The starting design is a nanobody that lies against a mostly helical face of a DUF1232 domain-containing protein from a Xanthomonadales bacterium. All three CDRs touch the target, along with two framework residues.

Target sequence: MIISFELSEADLERLQQLMNQARQNAEHRALDDIVAAARRLLEDVRRSDASGFIRDRMNTLEILIGMVTDSSWGLIEEDKERVINALAYFSETDDLIPDEIPVLGYLDDAIMIEIVSLELQHEIQAYRDFVMYRSVELARLGDAAATPDRAQWLENRRQQLHSRMRRRRRRGDKAQQGRSPFSLL

Starting nanobody: QVQLVESGGGLVQAGGSLRLSCAASGFTVSKYSMHWYRQAPGKEREWVAAIIGRLGIIHYADSVKGRFTISRDNAKNTVYLQMNSLKPEDTAVYYCNVLIIPDGVDHYQYWGQGTQVTVSS

A model of the two together, with the target as the first chain:
């Protein structure tokens, strides 16, 4: 069975309302609490019989957490706030199951992650490239990475990736003639 | 207590295939970055492939791209390297490696003992 999603205008408005509510609630919560809630969701999905579709979307959630917790990545405050607001949906402990969205296990969370990953696609790709580069270079350099300049090679690549990310994002925004309905995150 | 044990090496004719295994203990393979390296006699150790963290980001060296496939089985805590279309220049000792990055650029690496792959012409 192949599952495809078409979201109506009403569905999009409802999802936007839920994201706006989560963002407003997150204004009063510490980043650590938001991250802990997102990590708890990841662990719950890992222990469940969730489908590969849901599991793949949860991998994107791991990327979002890394962008704001990895001290070497250094997102500017505007982009960091966008990621935090996206994560805030998963931090609500009082949000059992919205009456307006059917209970489908983790499917609602996976749909929201997919929407967020389209909004943050250039940021996500840049961070994935950064993590790959750091991992390969640290493994290649070994003990040589302990030189006095050990952070400079990573900082140089970070700046290259941030610059590429911003250029690609600007080009993508021009092609869309503005932001999608979810850009207010 | 971290241990990595490679297996599956051997002698194979050019054009053949082998699957290497890296059984891990003392940590969860899905949590960290796992790498395959190789070292031919008289040459420096060469990075071959990676499967990175919980994300499972996969990347290959240009010399093996399209021929080698890295994968992992989280239930068996094992990482694999499927090597197809083998060439004599793939002859090397193949090493499994885990890279643990607690924060920033601080890191730890653990290595297996290696498994020999010999490709005859």

Numbering runs sequentially along each chain and follows no antibody scheme. The nanobody's Ser33, His35, Tyr37, Trp47, Ile52 and Leu99 gather along the target helix that carries Met132, Ser135, Val136, Leu138 and Ala139. CDR2 extends to the target's Glu62 and Ile63, and CDR3 to its Ser71 and Leu154.

All structures and binding effects described here are computed, and none is measured in a laboratory. Each step mutates the template, meaning the best design so far, which is initially the starting nanobody.

With Asp106Gly+Tyr108Lys on the binder, predicted affinity falls far below the template's. Neither original CDR3 residue has a steady target contact, yet the variant cannot be placed reliably. The contacts offer no explanation, though a change in loop shape is possible.

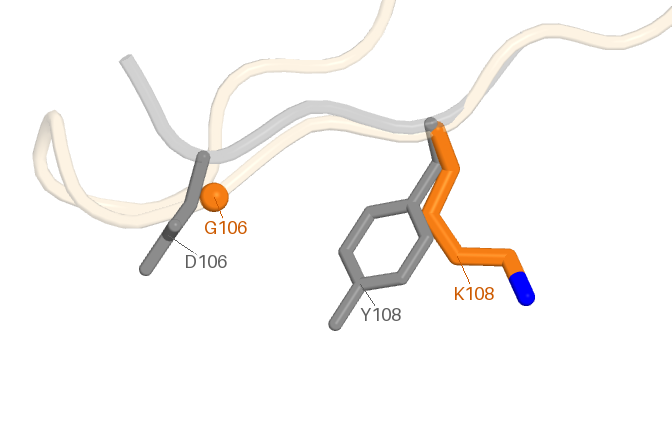
Asp106Gly+Tyr108Lys, overlaid on the template's pose, has no target residue near enough to draw; close-ups show old side chains in gray, new ones in orange and target residues in blue. Throughout, dashed lines are the polar contacts of just the one model drawn; the text follows the consensus of the predictions, so the two can differ.

Predicted binding by the Val105Gly+Gln109Asn variant trails the template's by a wide margin. In CDR3, Val105 rests on the target's Leu154, while Gln109 touches the target's Ala139 and hydrogen-bonds to the backbone of Leu138. Both replacements have less reach, and no dependable pose emerges.

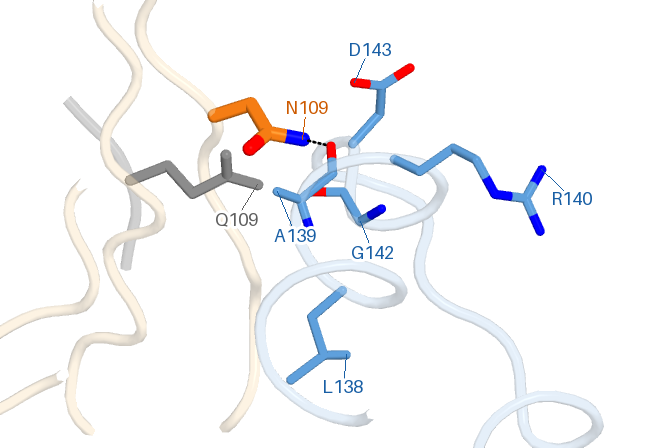
Gln109Asn is shown with target residues Leu138, Ala139 and Arg140.

The Val105Gly variant, set against the template, is predicted to be a much weaker binder. This mutation alone is enough to leave the pose uncertain. Glycine gives up the hydrophobic contact with the target's Leu154 and may also loosen the loop.

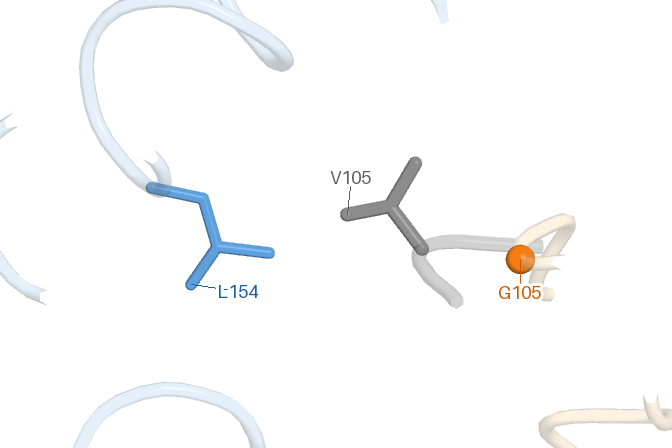
Val105Gly is shown with the target's Leu154.

Ile57Phe lowers predicted affinity sharply relative to the template. Ile57 in CDR2 lies against the target's Arg128. An aromatic ring can pair well with arginine, but this variant finds no convincing pose, perhaps because the ring is too bulky for the space.

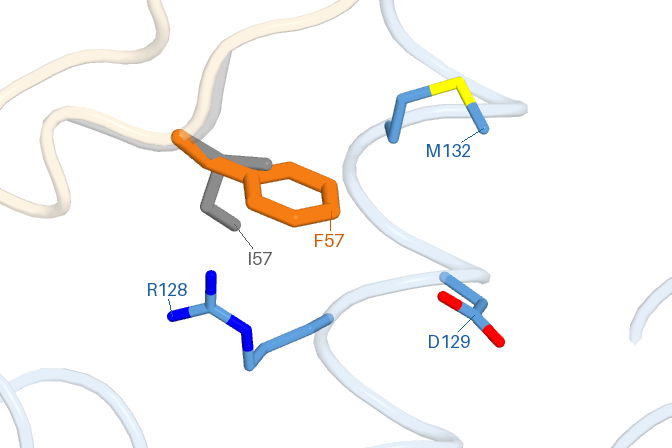
Ile57Phe is overlaid on the template's pose near target residues Arg128, Asp129 and Met132.

Modelled binding by His35Asp+Ile52Val falls well short of the template's. His35 in CDR1 covers the target's Ser135 and Val136, and Ile52 in CDR2 meets Met132 and Ser135 on the same helix. The variant, whose placement is unresolved, shrinks both side chains and may put a charge beside a nonpolar surface.

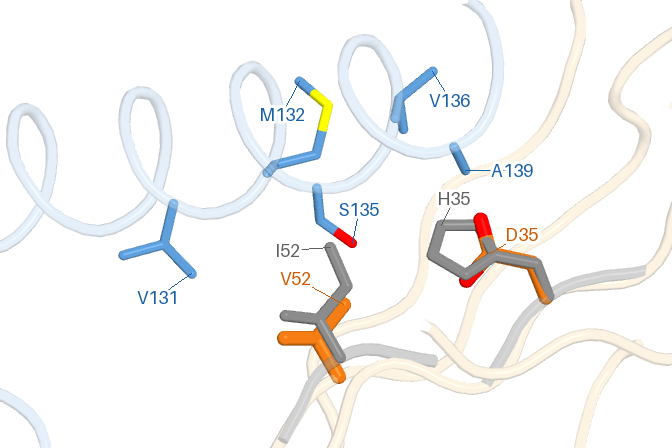
His35Asp+Ile52Val is overlaid on the template's pose near target residues Met132, Ser135 and Val136.

The His107Lys variant is expected to bind far more weakly than the template. The ring of His107 in CDR3 sits on the target's Leu138. A flexible, charged lysine plausibly makes a poorer cover for leucine, although no reliable pose is available to show this.

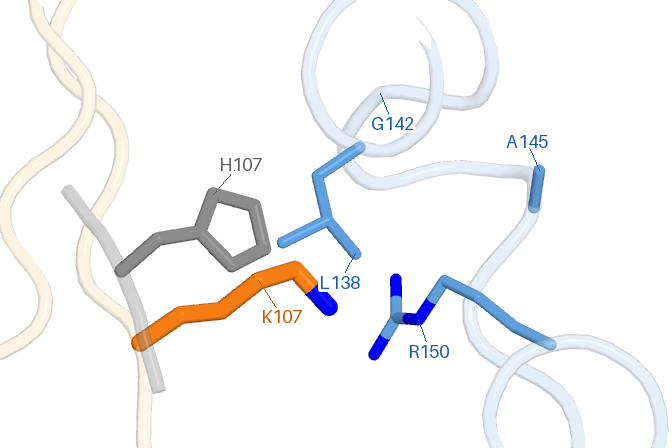
His107Lys is shown with target residues Leu138, Gly142, Ala145 and Arg150.

With Ile57Phe+His107Leu, computed affinity drops steeply from the template's. The original residues touch the target's Arg128 and Leu138, respectively, and the variant has no trustworthy placement. Since Ile57Phe alone already scores so poorly in prediction, this step says little about leucine at position 107.

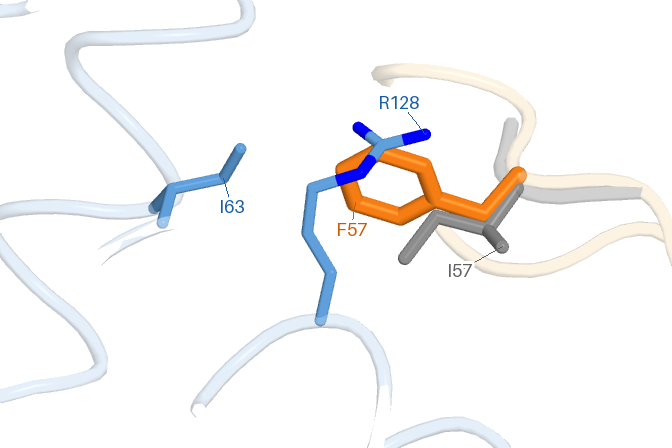
Ile57Phe is overlaid on the template's pose near target residues Ile63 and Arg128.

Predicted binding by the Arg54Lys variant lags far behind the template's. Arg54 in CDR2 leans on the target's Glu62. Lysine keeps the positive charge while giving up the flat guanidinium group, and the pose becomes uncertain. That single contact does not readily explain so large a loss.

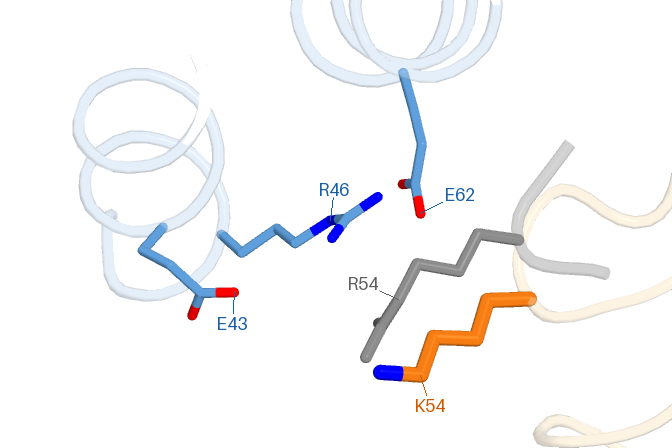
Arg54Lys is shown with target residues Glu43, Arg46 and Glu62.

The His35Thr variant is a much weaker predicted binder than the template, and has no settled pose. Threonine, like the aspartate tried earlier, is smaller than histidine. Both results fit a need for enough bulk to reach the target's Ser135 and Val136.

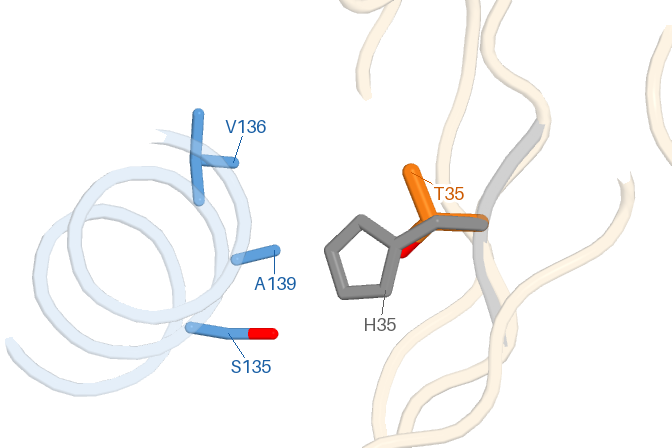
His35Thr is overlaid on the template's pose near target residues Ser135, Val136 and Ala139.

Lys31Ser+Ile100Val leaves predicted affinity about level with the template's. These CDR1 and CDR3 positions make no lasting target contact before or after mutation, which may explain the tolerance. The pair is not kept.

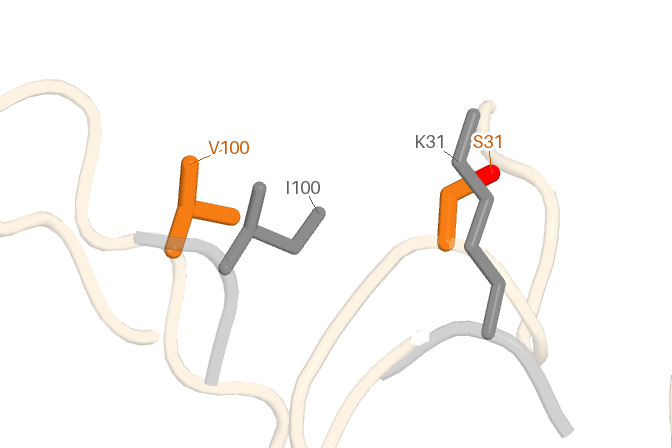
Lys31Ser+Ile100Val is shown with no target residue close enough to draw.

Modelled binding by the Ile52Val variant trails the template's, though less severely than with His35Asp+Ile52Val. Valine is one methyl-sized unit shorter, and the variant cannot be positioned with confidence. Isoleucine's extra reach probably helps it meet the target's Met132 and Ser135.

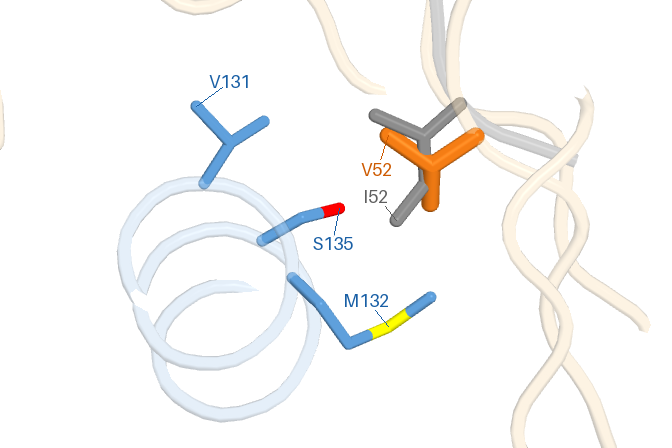
Ile52Val is shown with target residues Val131, Met132 and Ser135.

The Leu55Tyr+Gly56Asn variant, set against the template, is predicted to be a stronger binder. Leu55 in CDR2 touches the target's Glu62 and Ile63. Tyrosine retains those contacts, extends to the target's Val131 and Tyr127, and hydrogen-bonds to the latter. Asn56 just grazes the target's Asn59, where glycine had no steady partner. The broader coverage by tyrosine is a plausible cause, but the two mutations share the credit. This variant becomes the template.

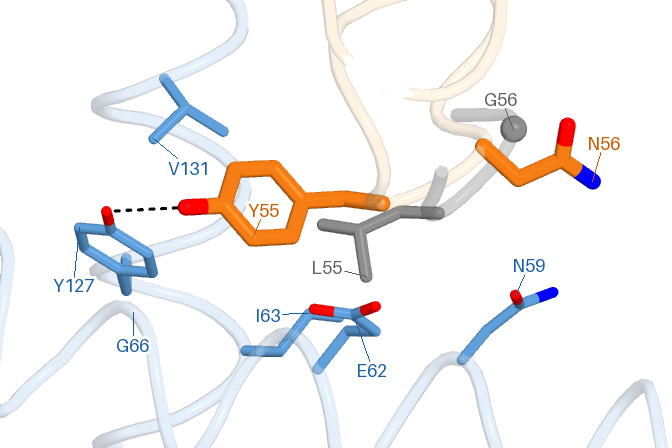
Leu55Tyr+Gly56Asn is shown with target residues Asn59, Glu62, Ile63, Tyr127 and Val131.

With Tyr55Leu+Pro102Tyr, predicted affinity roughly matches that of the new template. Leucine loses the target's Tyr127 but still touches Glu62, Ile63 and Val131, while position 102 in CDR3 has no steady contact in either form. Arg54 also leaves the target's Glu62, and Asp103 loses its hydrogen bond to the target's Ser71. The tie cautions against attributing the previous gain to Tyr55 alone, since Asn56 may contribute or Tyr102 may compensate. The template is unchanged.

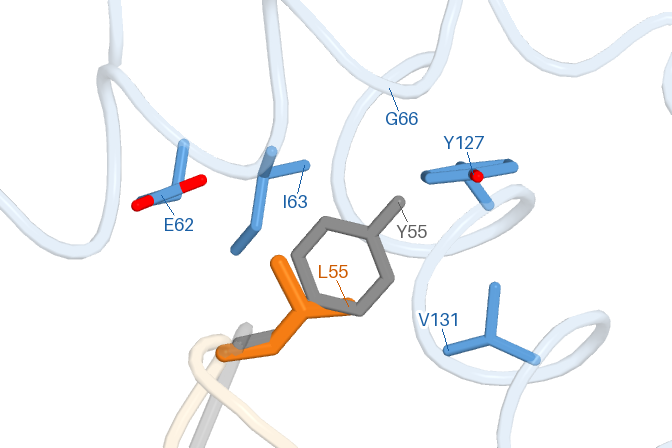
Tyr55Leu is shown with target residues Glu62, Ile63, Tyr127 and Val131.

Predicted binding by the Ser33Asp variant surpasses the template's. Ser33 in CDR1 hydrogen-bonds to the target's Ser135, and aspartate keeps a hydrogen bond while also fitting against that residue. A carboxylate is a good acceptor for a serine hydroxyl, and the slightly larger side chain probably closes a gap. Asp33 joins Tyr55 and Asn56 in the template.

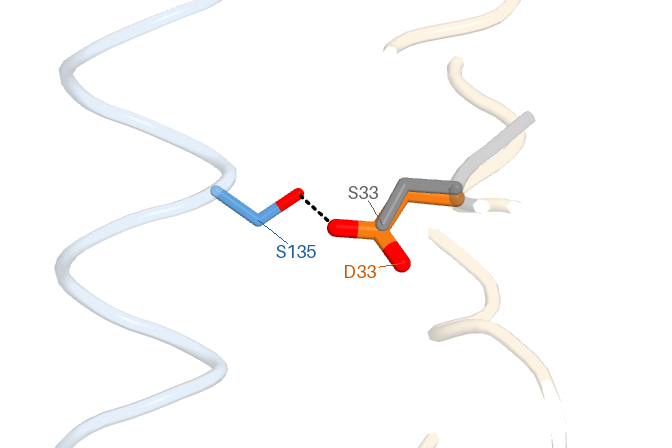
Ser33Asp is shown with the target's Ser135.

The Ile101Asp+His107Tyr variant is a weaker predicted binder than this template. Ile101 in CDR3 lies on the target's Arg134 and Leu138, whereas aspartate holds no steady contact despite the nearby positive charge. In the template, His107 touches the target's Leu138 and Gly142 and hydrogen-bonds to the Gly142 backbone; tyrosine keeps only Leu138. The binder's Asp103 and Val105 also lose the target's Ser71 and Leu154. His35 gains a hydrogen bond to the backbone of the target's Ser135, and Tyr37 now leans on the target's Arg140, but these gains apparently cannot offset the looser CDR3. Either mutation could be responsible.

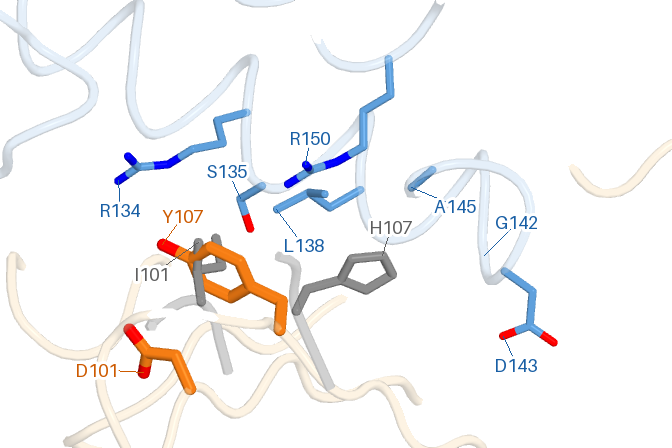
Ile101Asp+His107Tyr is shown with target residues Arg134, Leu138 and Gly142.

Tyr108Lys gives about the same computed affinity as the template and is not retained. Neither side chain engages the target steadily, although the binder's Arg54 slips off the target's Glu62. This tolerance casts suspicion on Asp106Gly in the first step, with the caveat that the template has since changed.

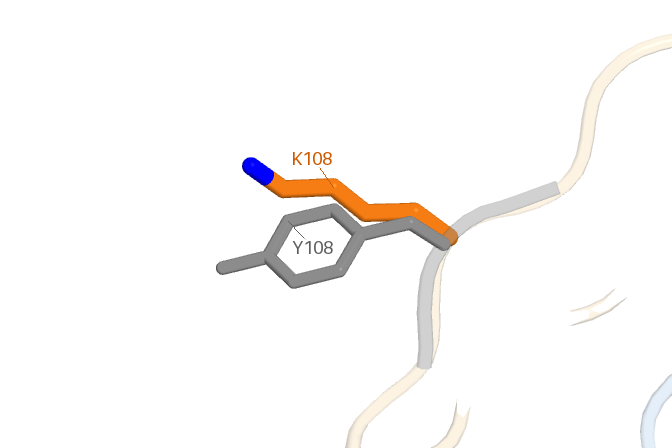
Tyr108Lys is shown with no target residue within drawing range.

Predicted binding by the Arg54Lys+Gly104Lys variant resembles the template's. Lys54 stays against the target's Glu62 and forms a salt bridge with it. In CDR3, Gly104 only brushes the target's Ser72, Arg134, Leu138 and Leu154, whereas Lys104 settles on Ser72. Meanwhile Asp103 loses its hydrogen bond to the target's Ser71, so gains and losses may cancel. Given its earlier result alone, the effect of Arg54Lys seems to depend on the surrounding sequence. The template stays as it is.

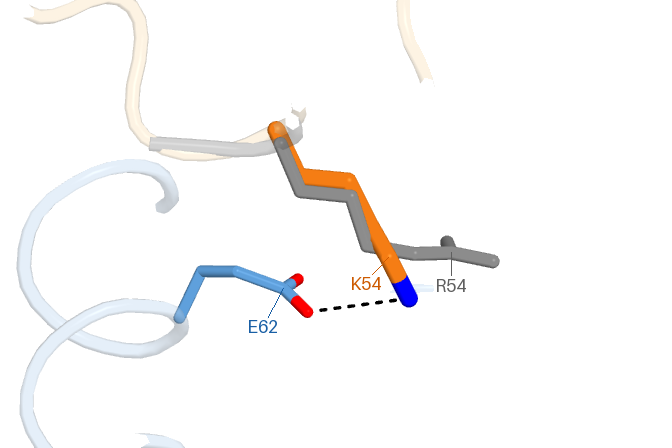
Arg54Lys is shown with the target's Glu62.

The best design overall carries Ser33Asp+Leu55Tyr+Gly56Asn. It is predicted to bind far better than the starting nanobody, and its modelled interface is moderately confident.

Final nanobody: QVQLVESGGGLVQAGGSLRLSCAASGFTVSKYDMHWYRQAPGKEREWVAAIIGRYNIIHYADSVKGRFTISRDNAKNTVYLQMNSLKPEDTAVYYCNVLIIPDGVDHYQYWGQGTQVTVSS

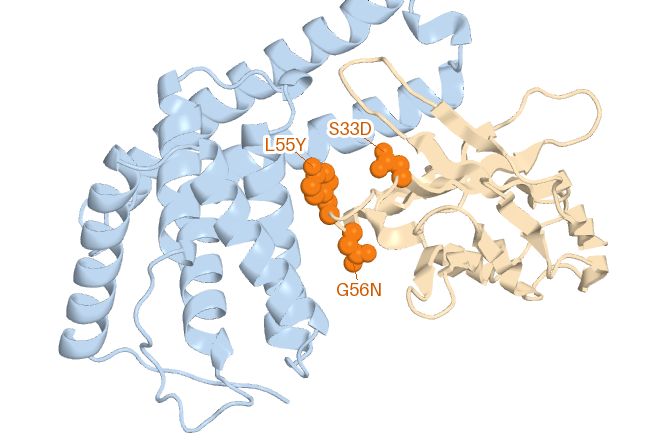
The final complex shows the target in pale blue, the binder in pale orange and the side chains that differ from the start as orange spheres.

The predictions favor a binder that closely covers the target helix from Arg128 to Ala139. They prefer aspartate to serine at binder position 33, facing the target's Ser135, and keep histidine at 35 and isoleucine at 52 and 57. The framework's Tyr37 and Trp47 also contact this helix but are untested. Near the target's Ile63 and Val131, the favored pair is Tyr55 with Asn56, though leucine at 55 serves comparably alongside Tyr102. Opposite the target's Glu62, arginine is the more dependable choice at 54. In CDR3, the predictions favor nonpolar Ile101 and Val105 over the target's Leu138 and Leu154, with His107 supplying both a ring and a hydrogen bond to the target's backbone.

They disfavor smaller side chains at 35, 52 and 105, phenylalanine at 57, lysine at 107, and Ile101Asp combined with His107Tyr. Positions 31, 100 and 108 appear more forgiving, but the Asp106Gly+Tyr108Lys result shows that residues without target contacts are not always free to change.